Student: A tryptophan on one of the target's helices stands out at this site. The target is a sirohydrochlorin cobaltochelatase domain protein from Negativicutes, possibly just one domain of it, and the partner is a 94-residue minibinder.

Target: MEYAYDTAIYDLYKNDFKKMVVGTPIMYWMGQEDQRDDVEEFVQALATQFPKTGKDEAVLVMAHGTPHPANAYYSVVQNRIDAANFGNVFVYSVEGWPHLDTVIPQLKAKGIKKVTLMPMMMVAGDHANNDMAGAEEDSHKSVLEKEGFTVDTYLHGLGENPAVRKMFVERANEAWDALEKQ

Starting binder: DLEEIVSDLDTPVTKKYTLSKISEVENKDNAKSLKRLVKSYRKNGIKVVGGVNAFKKKGKDFFSFIIAPSDSDDDDDPDYYPIFGEKVVLIELK

Co-folded model of the target and the binder:
């Protein structure tokens, strides 16, 4: 999804230089028609960090959440996770939907007993250390423990994931190739 | 670690400019154009991540930097677009 102002800024300034390209983010294309599926590629990259789990175990991936329409990508991520059959993997957000409290009934319905929390963020920063894994009673870990789950936390950002880093390199190389063709 | 993405292009960075030091770019027309571009992104809620990298490839001069959407002032927390908002901007200078 492009920013509303990004294309306008490119158009305003592209002629001030000999060549200018703005690349695409790692999740842009969604496999419509002949397009590649960046979301599927991302989910495969994300899955390289999933622990091995049994049928009563789940992985919860914490997104930031956003009021921007791009928040819909988190539903597409969940769709691709389900399609890939990685087992019990759920996306939820720190802020807004998908809400943790809508995931909890799904975990219970599936007989889940153990949950691993991990951030879907480049850095395991304040949200990961406090909102997700913090000691306060309203942390996601504390909320899940109160609901009866055993909770592990994976306090590493996507920037430490080699498969995710490779996607960023690929997008930079695509921008470079586009620049050369101008 | 977004700056490593650009370094993986197998092209050594010859100089890195903080946003406040873009005026030190040797060609003053290029410096003016870069300042205007960076300012326009920032005025429209688009973060310019880190600084601007200068490099040379095939005898030509280039600048690169990363843009990301931002509605947060949290320094240690990536914005709400960490996985689908970050883009490389590549520029061949006149």
């Amino acid at each position: 999804m492009e920013y509303a102002y990004d294309t306008a800024i490119y158009d305003l300034y592209k002629n001030d230089f000999k060549k200018m390209v703005v690349g695409t983010p790692i999740m842009y294309w969604m496999g419509q028609e002949d397009q590649r599926d960046d979301v599927e590629e991302f989910v495969q990259a994300l899955a390289t960090q999933f622990p091995k789990t049994g049928k009563d175990e789940a992985v919860l991936v914490m997104a930031h959440g956003t009021p921007h329409p791009a928040n819909a990508y988190y539903s597409v991520v969940q769709n691709r996770i389900d399609a890939a059959n990685f087992g019990n993997v759920f996306v939820y957000s720190v802020e807004g939907w998908p809400h943790l409290d809508t995931v909890i009934p799904q975990l219970k319905a599936k007989g889940i007993k153990k949950v691993t929390l991990m951030p879907m963020m480049m850095v395991a920063g304040d949200h990961a250390n406090n909102d997700m894994a913090g000691a306060e009673e309203d942390s996601h870990k504390s909320v899940l423990e109160k609901e009866g789950f055993t909770v592990d936390t994976y306090l590493h950002g996507l920037g430490e994931n080699p498969a995710v880093r490779k996607m960023f390199v690929e997008r930079a190389n695509e921008a470079w190739d586009a620049l050369e063709k101008q | 670690d977004l700056e490593e993405i650009v370094s993986d292009l197998d092209t050594p960075v010859t100089k890195k400019y903080t946003l406040s030091k873009i005026s030190e770019v040797e060609n003053k027309d290029n410096a003016k154009s870069l300042k205007r571009l960076v300012k326009s992104y920032r005025k429209n809620g688009i973060k310019v991540v880190g600084g601007v990298n200068a490099f040379k490839k095939k005898g030509k001069d280039f600048f690169s930097f990363i843009i990301a959407p931002s509605d947060s002032d949290d320094d240690d927390d990536p914005d709400y677009y960490p996985i689908f908002g970050e883009k490389v901007v590549l520029i061949e200078l006149k």

Tutor: That is the target's Trp176. The binder lies against it, pairs its last strand with a target strand, and rests a helix on the target's Tyr13 and Phe17. All structures and outcomes here are computed predictions, with no measured affinities behind them.

Student: The first round mutates the binder's helical Leu37 to Ile. Beneficial, detrimental or neutral?

Tutor: Neutral, by prediction. Leucine packs against the target's Tyr13, Phe17 and Met20; isoleucine keeps all three and adds Ile9. This hydrophobic patch seems to accept either isomer. The starting sequence remains the working design, which changes only when a round improves on it.

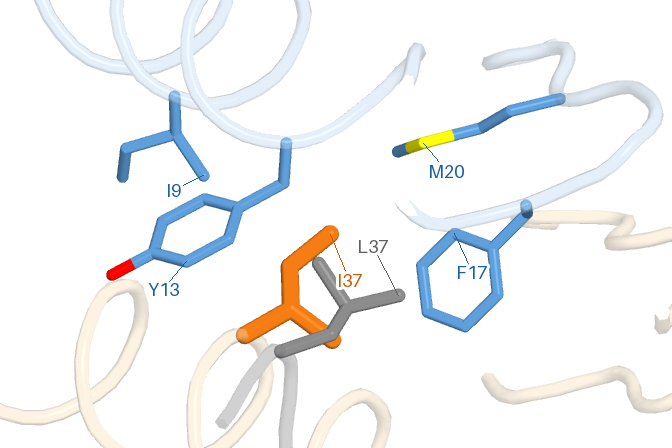
Leu37 to Ile near the target's Ile9, Tyr13, Phe17 and Met20, with the old side chain gray, the new one orange and target residues blue. Dashes in these pictures mark polar contacts in a single prediction; the text counts only contacts that most of the models share.

Student: Would skipping Leu9 to Met mean missing a better binder?

Tutor: No, predicted binding is about the same. This loop leucine touches the target's Ala172 and Asn173. Methionine, also hydrophobic but more flexible, keeps only Ala172, at no evident cost.

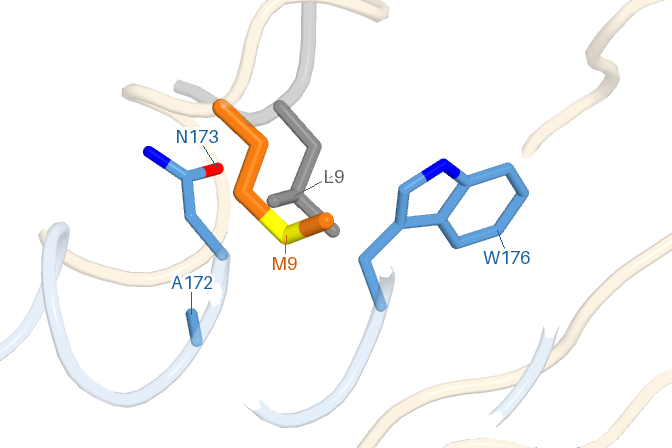
Leu9 to Met beside the target's Ala172, Asn173 and Trp176.

Student: Is the Leu37 to Phe variant a poorer binder than the working design?

Tutor: Yes, far poorer in the prediction. Phenylalanine meets the same target residues as isoleucine, while the binder's Phe84 loses the target's Tyr73. The contacts hardly explain so large a drop; perhaps the rigid ring is too bulky for a space that suits leucine and isoleucine.

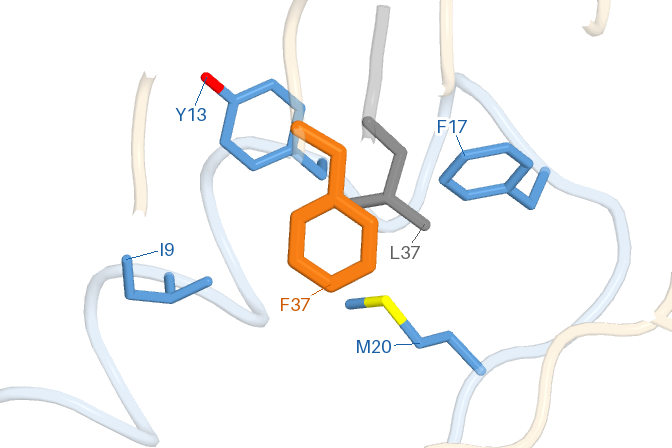
Leu37 to Phe among the target's Ile9, Tyr13, Phe17 and Met20.

Student: Can I order Arg36 to Lys with Tyr81 to Phe without losing binding?

Tutor: Yes, binding is expected to hold steady. On the helix, lysine keeps arginine's contact with the target's Tyr13 but not its salt bridge to Asp16. In the loop, phenylalanine loses tyrosine's contact with the target's His68. The binder's Asp79 gains a hydrogen bond to the backbone of the target's Gly125, which might offset those losses.

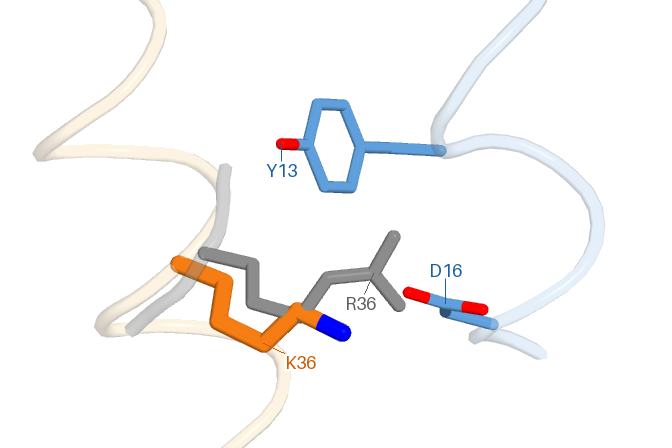
Arg36 to Lys near the target's Tyr13 and Asp16.

Student: Could Tyr81 to Gln give a tighter hold?

Tutor: No, the modelled hold stays similar. Glutamine leaves the target's His68 and only grazes Met122, so an aromatic ring appears unnecessary here.

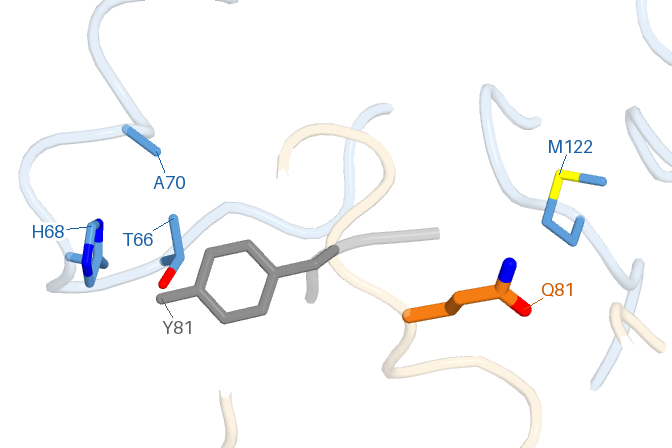
Tyr81 to Gln near the target's Thr66, His68, Ala70 and Met122.

Student: Which label fits Tyr81 to His?

Tutor: Neutral is the prediction. Histidine makes no lasting target contact. With phenylalanine and glutamine also tolerated, packing against the target's His68 probably contributes little.

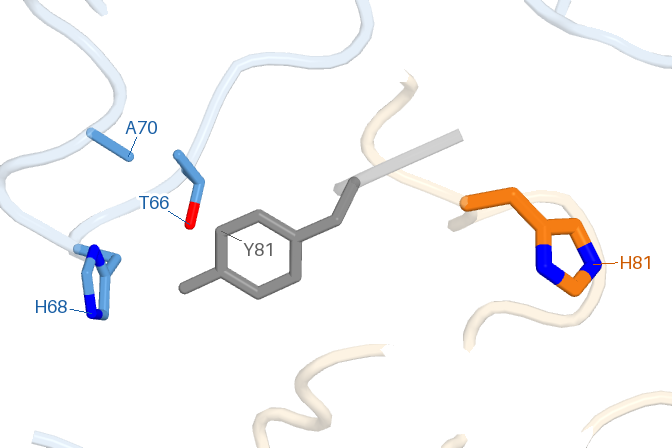
Tyr81 to His near the target's Thr66, His68 and Ala70.

Student: If I drop Ile83 to Leu plus Lys87 to Tyr from the panel, do I miss a better binder?

Tutor: No, predicted binding declines. In the loop, Leu83 keeps the target's Met27 and Phe42, trades Met120 for Met122 and Leu158, and adds backbone hydrogen bonds to Ile26 and Met27. On the strand, Tyr87 still lies against the target's Tyr3, Val22 and Pro25, but loses lysine's salt bridge to Asp6. The binder's Val89 and Leu93 also lose contacts. Removing that charge pair may hurt, though either mutation could be responsible.

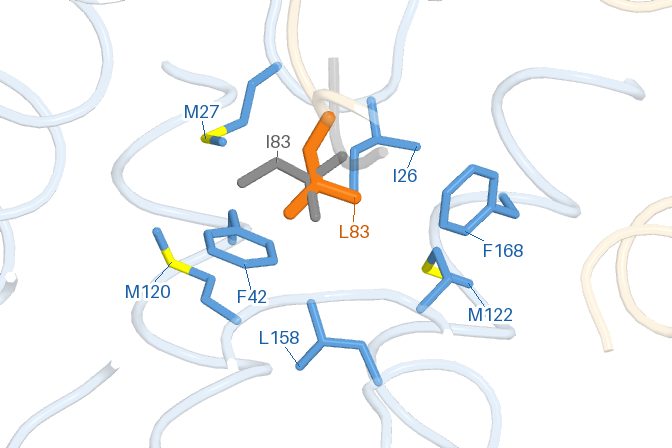
Ile83 to Leu among the target's Ile26, Met27, Phe42, Met120, Met122 and Leu158.

Student: Does Asp76 to Glu make a poorer binder?

Tutor: No, an equivalent one in the model. Neither acid makes steady contact with the target from this loop, so the extra length presumably goes unused.

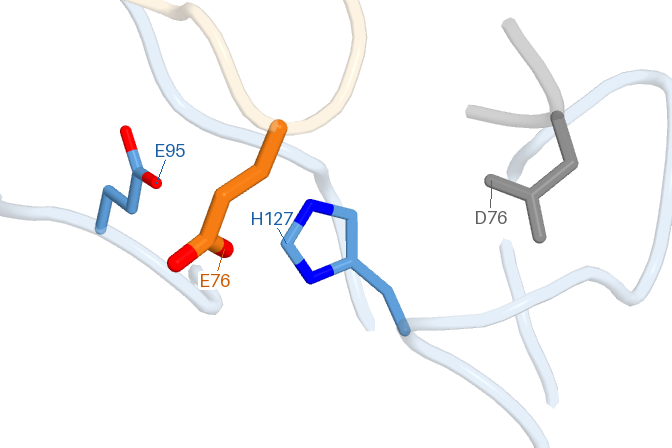
Asp76 to Glu with the target's Glu95 and His127, the old binder overlaid on the new pose.

Student: Is Glu4 to Gln safe to order?

Tutor: Yes, predicted binding holds. Glutamate on the first helix forms a salt bridge with the target's Arg165, and uncharged glutamine lets go. Exposed salt bridges often add little because water competes for both charges, which may apply here.

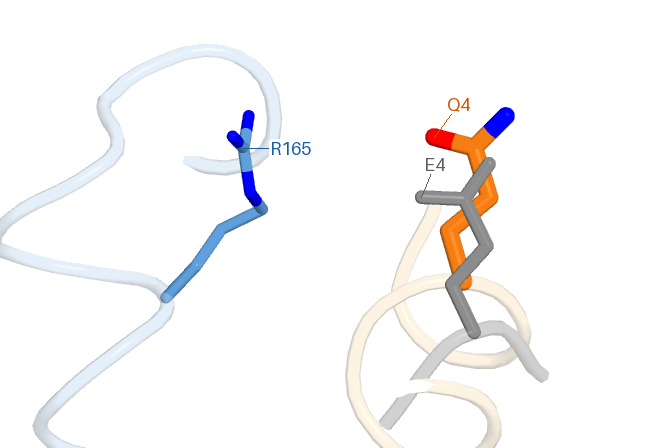
Glu4 to Gln near the target's Arg165.

Student: Might Asn44 to Tyr tighten the grip?

Tutor: No, the computed grip is much the same. Both side chains reach from the helix to the target's Tyr5 and Ile9; the larger ring finds no new partner.

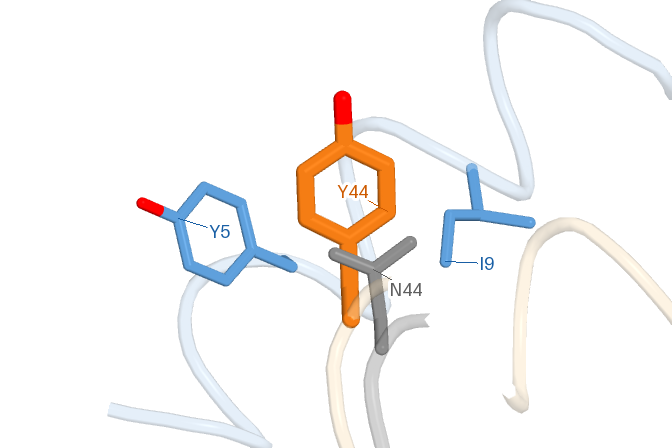
Asn44 to Tyr beside the target's Tyr5 and Ile9.

Student: How would you label Arg36 to Lys together with Val88 to Ile?

Tutor: Beneficial, as predicted, and this becomes the working design. Lys36 loses the salt bridge to the target's Asp16 and just brushes Tyr13. Like valine, Ile88 pairs its backbone with the target's Gly23 and packs against Ala172. Isoleucine suits a strand, and its extra carbon may fill the space beside that small alanine. Lys36 brought no gain in its earlier pairing, which points toward Ile88, but neither is tested alone.

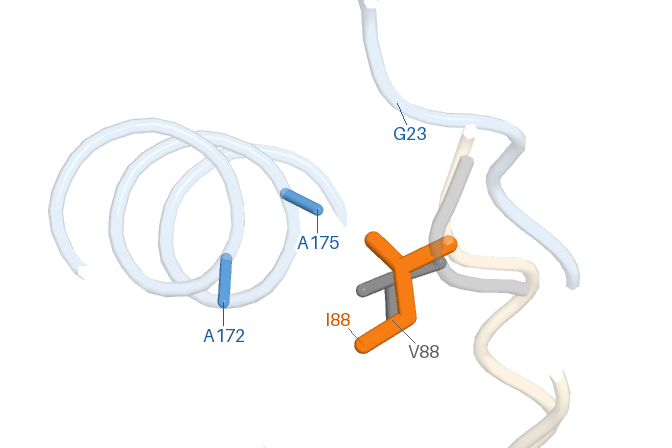
Val88 to Ile near the target's Gly23, Ala172 and Ala175.

Student: Would leaving out Phe55 to Ile cost me a better binder?

Tutor: No, it is predicted to bind about the same. In the new working design, this strand phenylalanine only skims the target's Trp176. Isoleucine packs against it, as does the binder's Thr11, while Ile91 loses the target's Met20. Those changes may cancel.

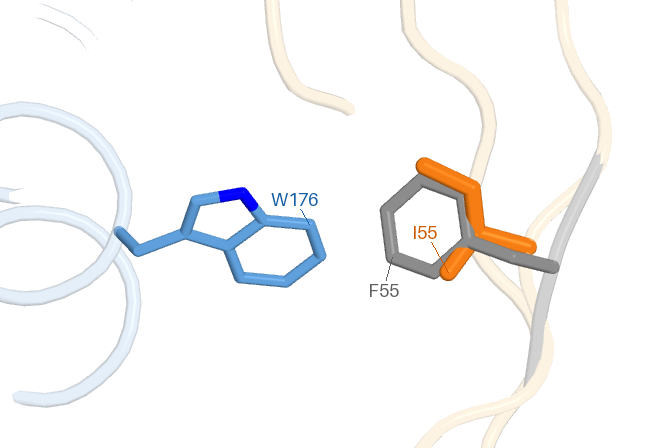
Phe55 to Ile beside the target's Trp176.

Student: Is Leu93 to Val poorer than the working design?

Tutor: No, it is computed to be equivalent. Near the binder's end, both residues make only glancing contact with the target's Phe17 and Lys18, so shortening probably sacrifices little.

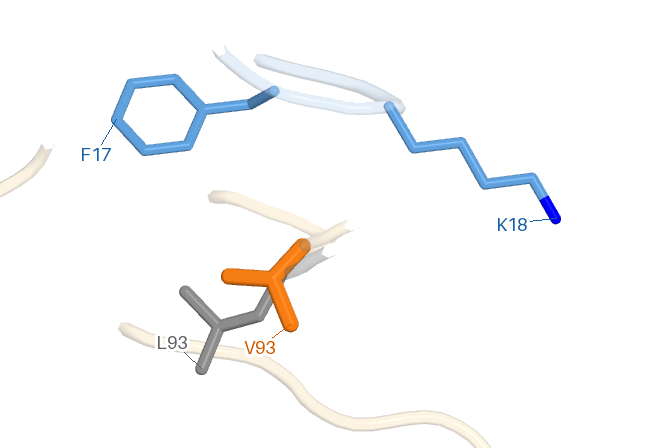
Leu93 to Val near the target's Phe17 and Lys18.

Student: Can I order Leu9 to Asp without worrying about binding?

Tutor: Yes, it is expected to stay level. Aspartate gives up leucine's contact with the target's Ala172 and finds no stable replacement. Elsewhere contacts come and go, with the binder's Glu3 reaching the target's Val169. This stretch seems able to rearrange around a charge.

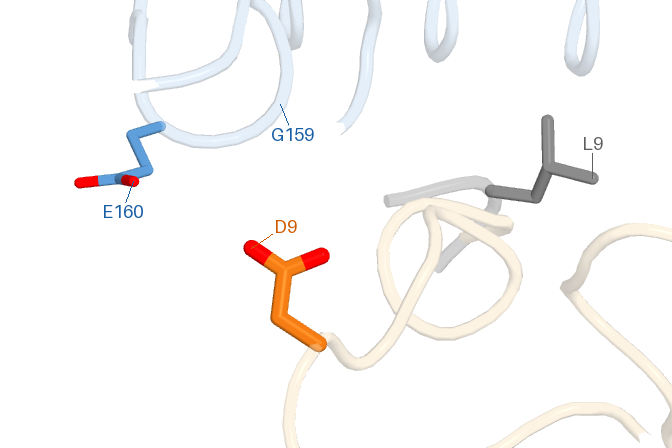
Leu9 to Asp with the target's Gly159 and Glu160, the old binder overlaid on the new pose.

Student: Could Ile91 to Arg hold the target more tightly?

Tutor: No, the predicted hold is similar. This strand position packs against the target's Phe17 and Met20 either way. Arginine's hydrocarbon stem can plausibly stand in for isoleucine while its charge stays in water.

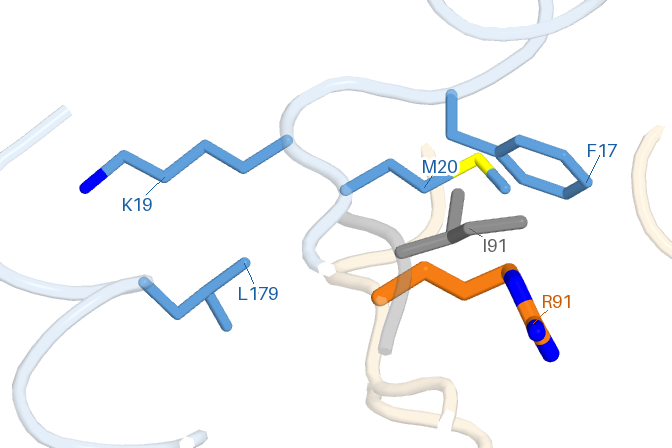
Ile91 to Arg near the target's Phe17, Lys19, Met20 and Leu179.

Student: Beneficial, detrimental or neutral for Glu4 to Tyr with Glu86 to Met?

Tutor: Neutral in the model. Tyr4 replaces the salt bridge to the target's Arg165 with packing. In the loop, Met86 settles against the target's Met122 and Phe168, which glutamate only brushed. That looks like a better chemical match, yet the pair brings no gain.

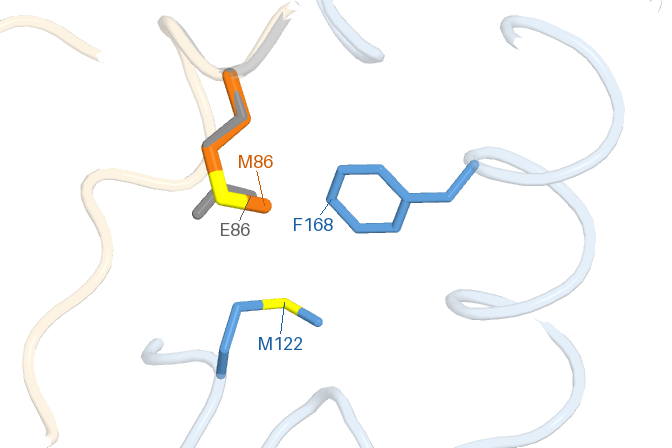
Glu86 to Met beside the target's Met122 and Phe168.

Student: Would dropping Pro12 to Tyr mean missing a better binder?

Tutor: Yes, keep it; predicted binding improves, and it joins the working design. The loop proline has no steady target contact. Tyrosine packs against the target's Val123 and hydrogen bonds to the backbone of Asp126, a good use for a ring with a polar tip. The binder's Asp1 and Leu2 also gain hydrogen bonds to the target's Asn173, so removing proline may help by letting this segment resettle.

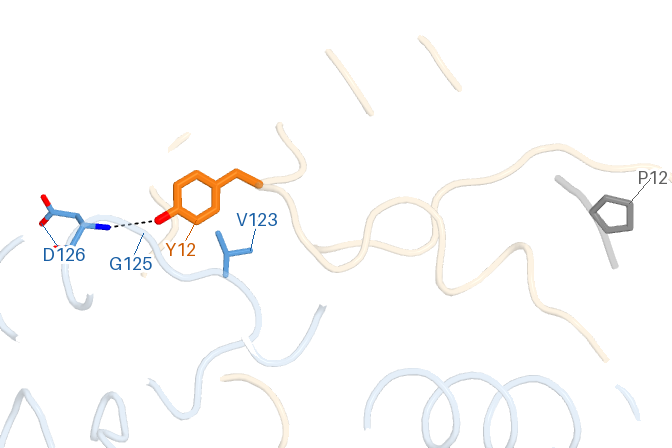
Pro12 to Tyr with the target's Val123, Gly125 and Asp126, the old binder overlaid on the new pose.

Student: Which design is best overall?

Tutor: The one carrying Pro12 to Tyr, Arg36 to Lys and Val88 to Ile. It is predicted to bind far better than the start, with a confidently modelled interface.

Final binder: DLEEIVSDLDTYVTKKYTLSKISEVENKDNAKSLKKLVKSYRKNGIKVVGGVNAFKKKGKDFFSFIIAPSDSDDDDDPDYYPIFGEKIVLIELK

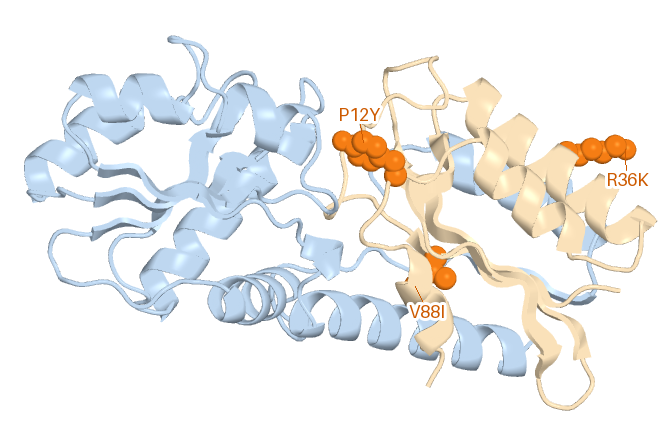
The final complex, with the target pale blue, the binder pale orange and side chains that differ from the start as orange spheres.

Student: So what does this target want from a binder?

Tutor: The predictions favor a paired strand flanked by well-fitted hydrophobic side chains. The binder's Ile88, Leu90 and Glu92 make backbone hydrogen bonds to the target's Gly23, Val21, Lys18 and Lys19. The binder's Leu90 and Phe62 cover the target's Trp176, and its Ile83 and Phe84 cover Met27, though these roles rest mainly on modelled contacts.

On the binder, they favor tyrosine at 12 to reach the target's Val123 and Asp126, isoleucine at 88 alongside lysine at 36, and leucine or isoleucine at 37 against the target's Tyr13, Phe17 and Met20. Positions 4, 9, 44, 55, 76, 81, 86, 91 and 93 tolerate the substitutions tried, without gain. Avoid phenylalanine at 37, and avoid combining leucine at 83 with tyrosine at 87, where lysine pairs with the target's Asp6.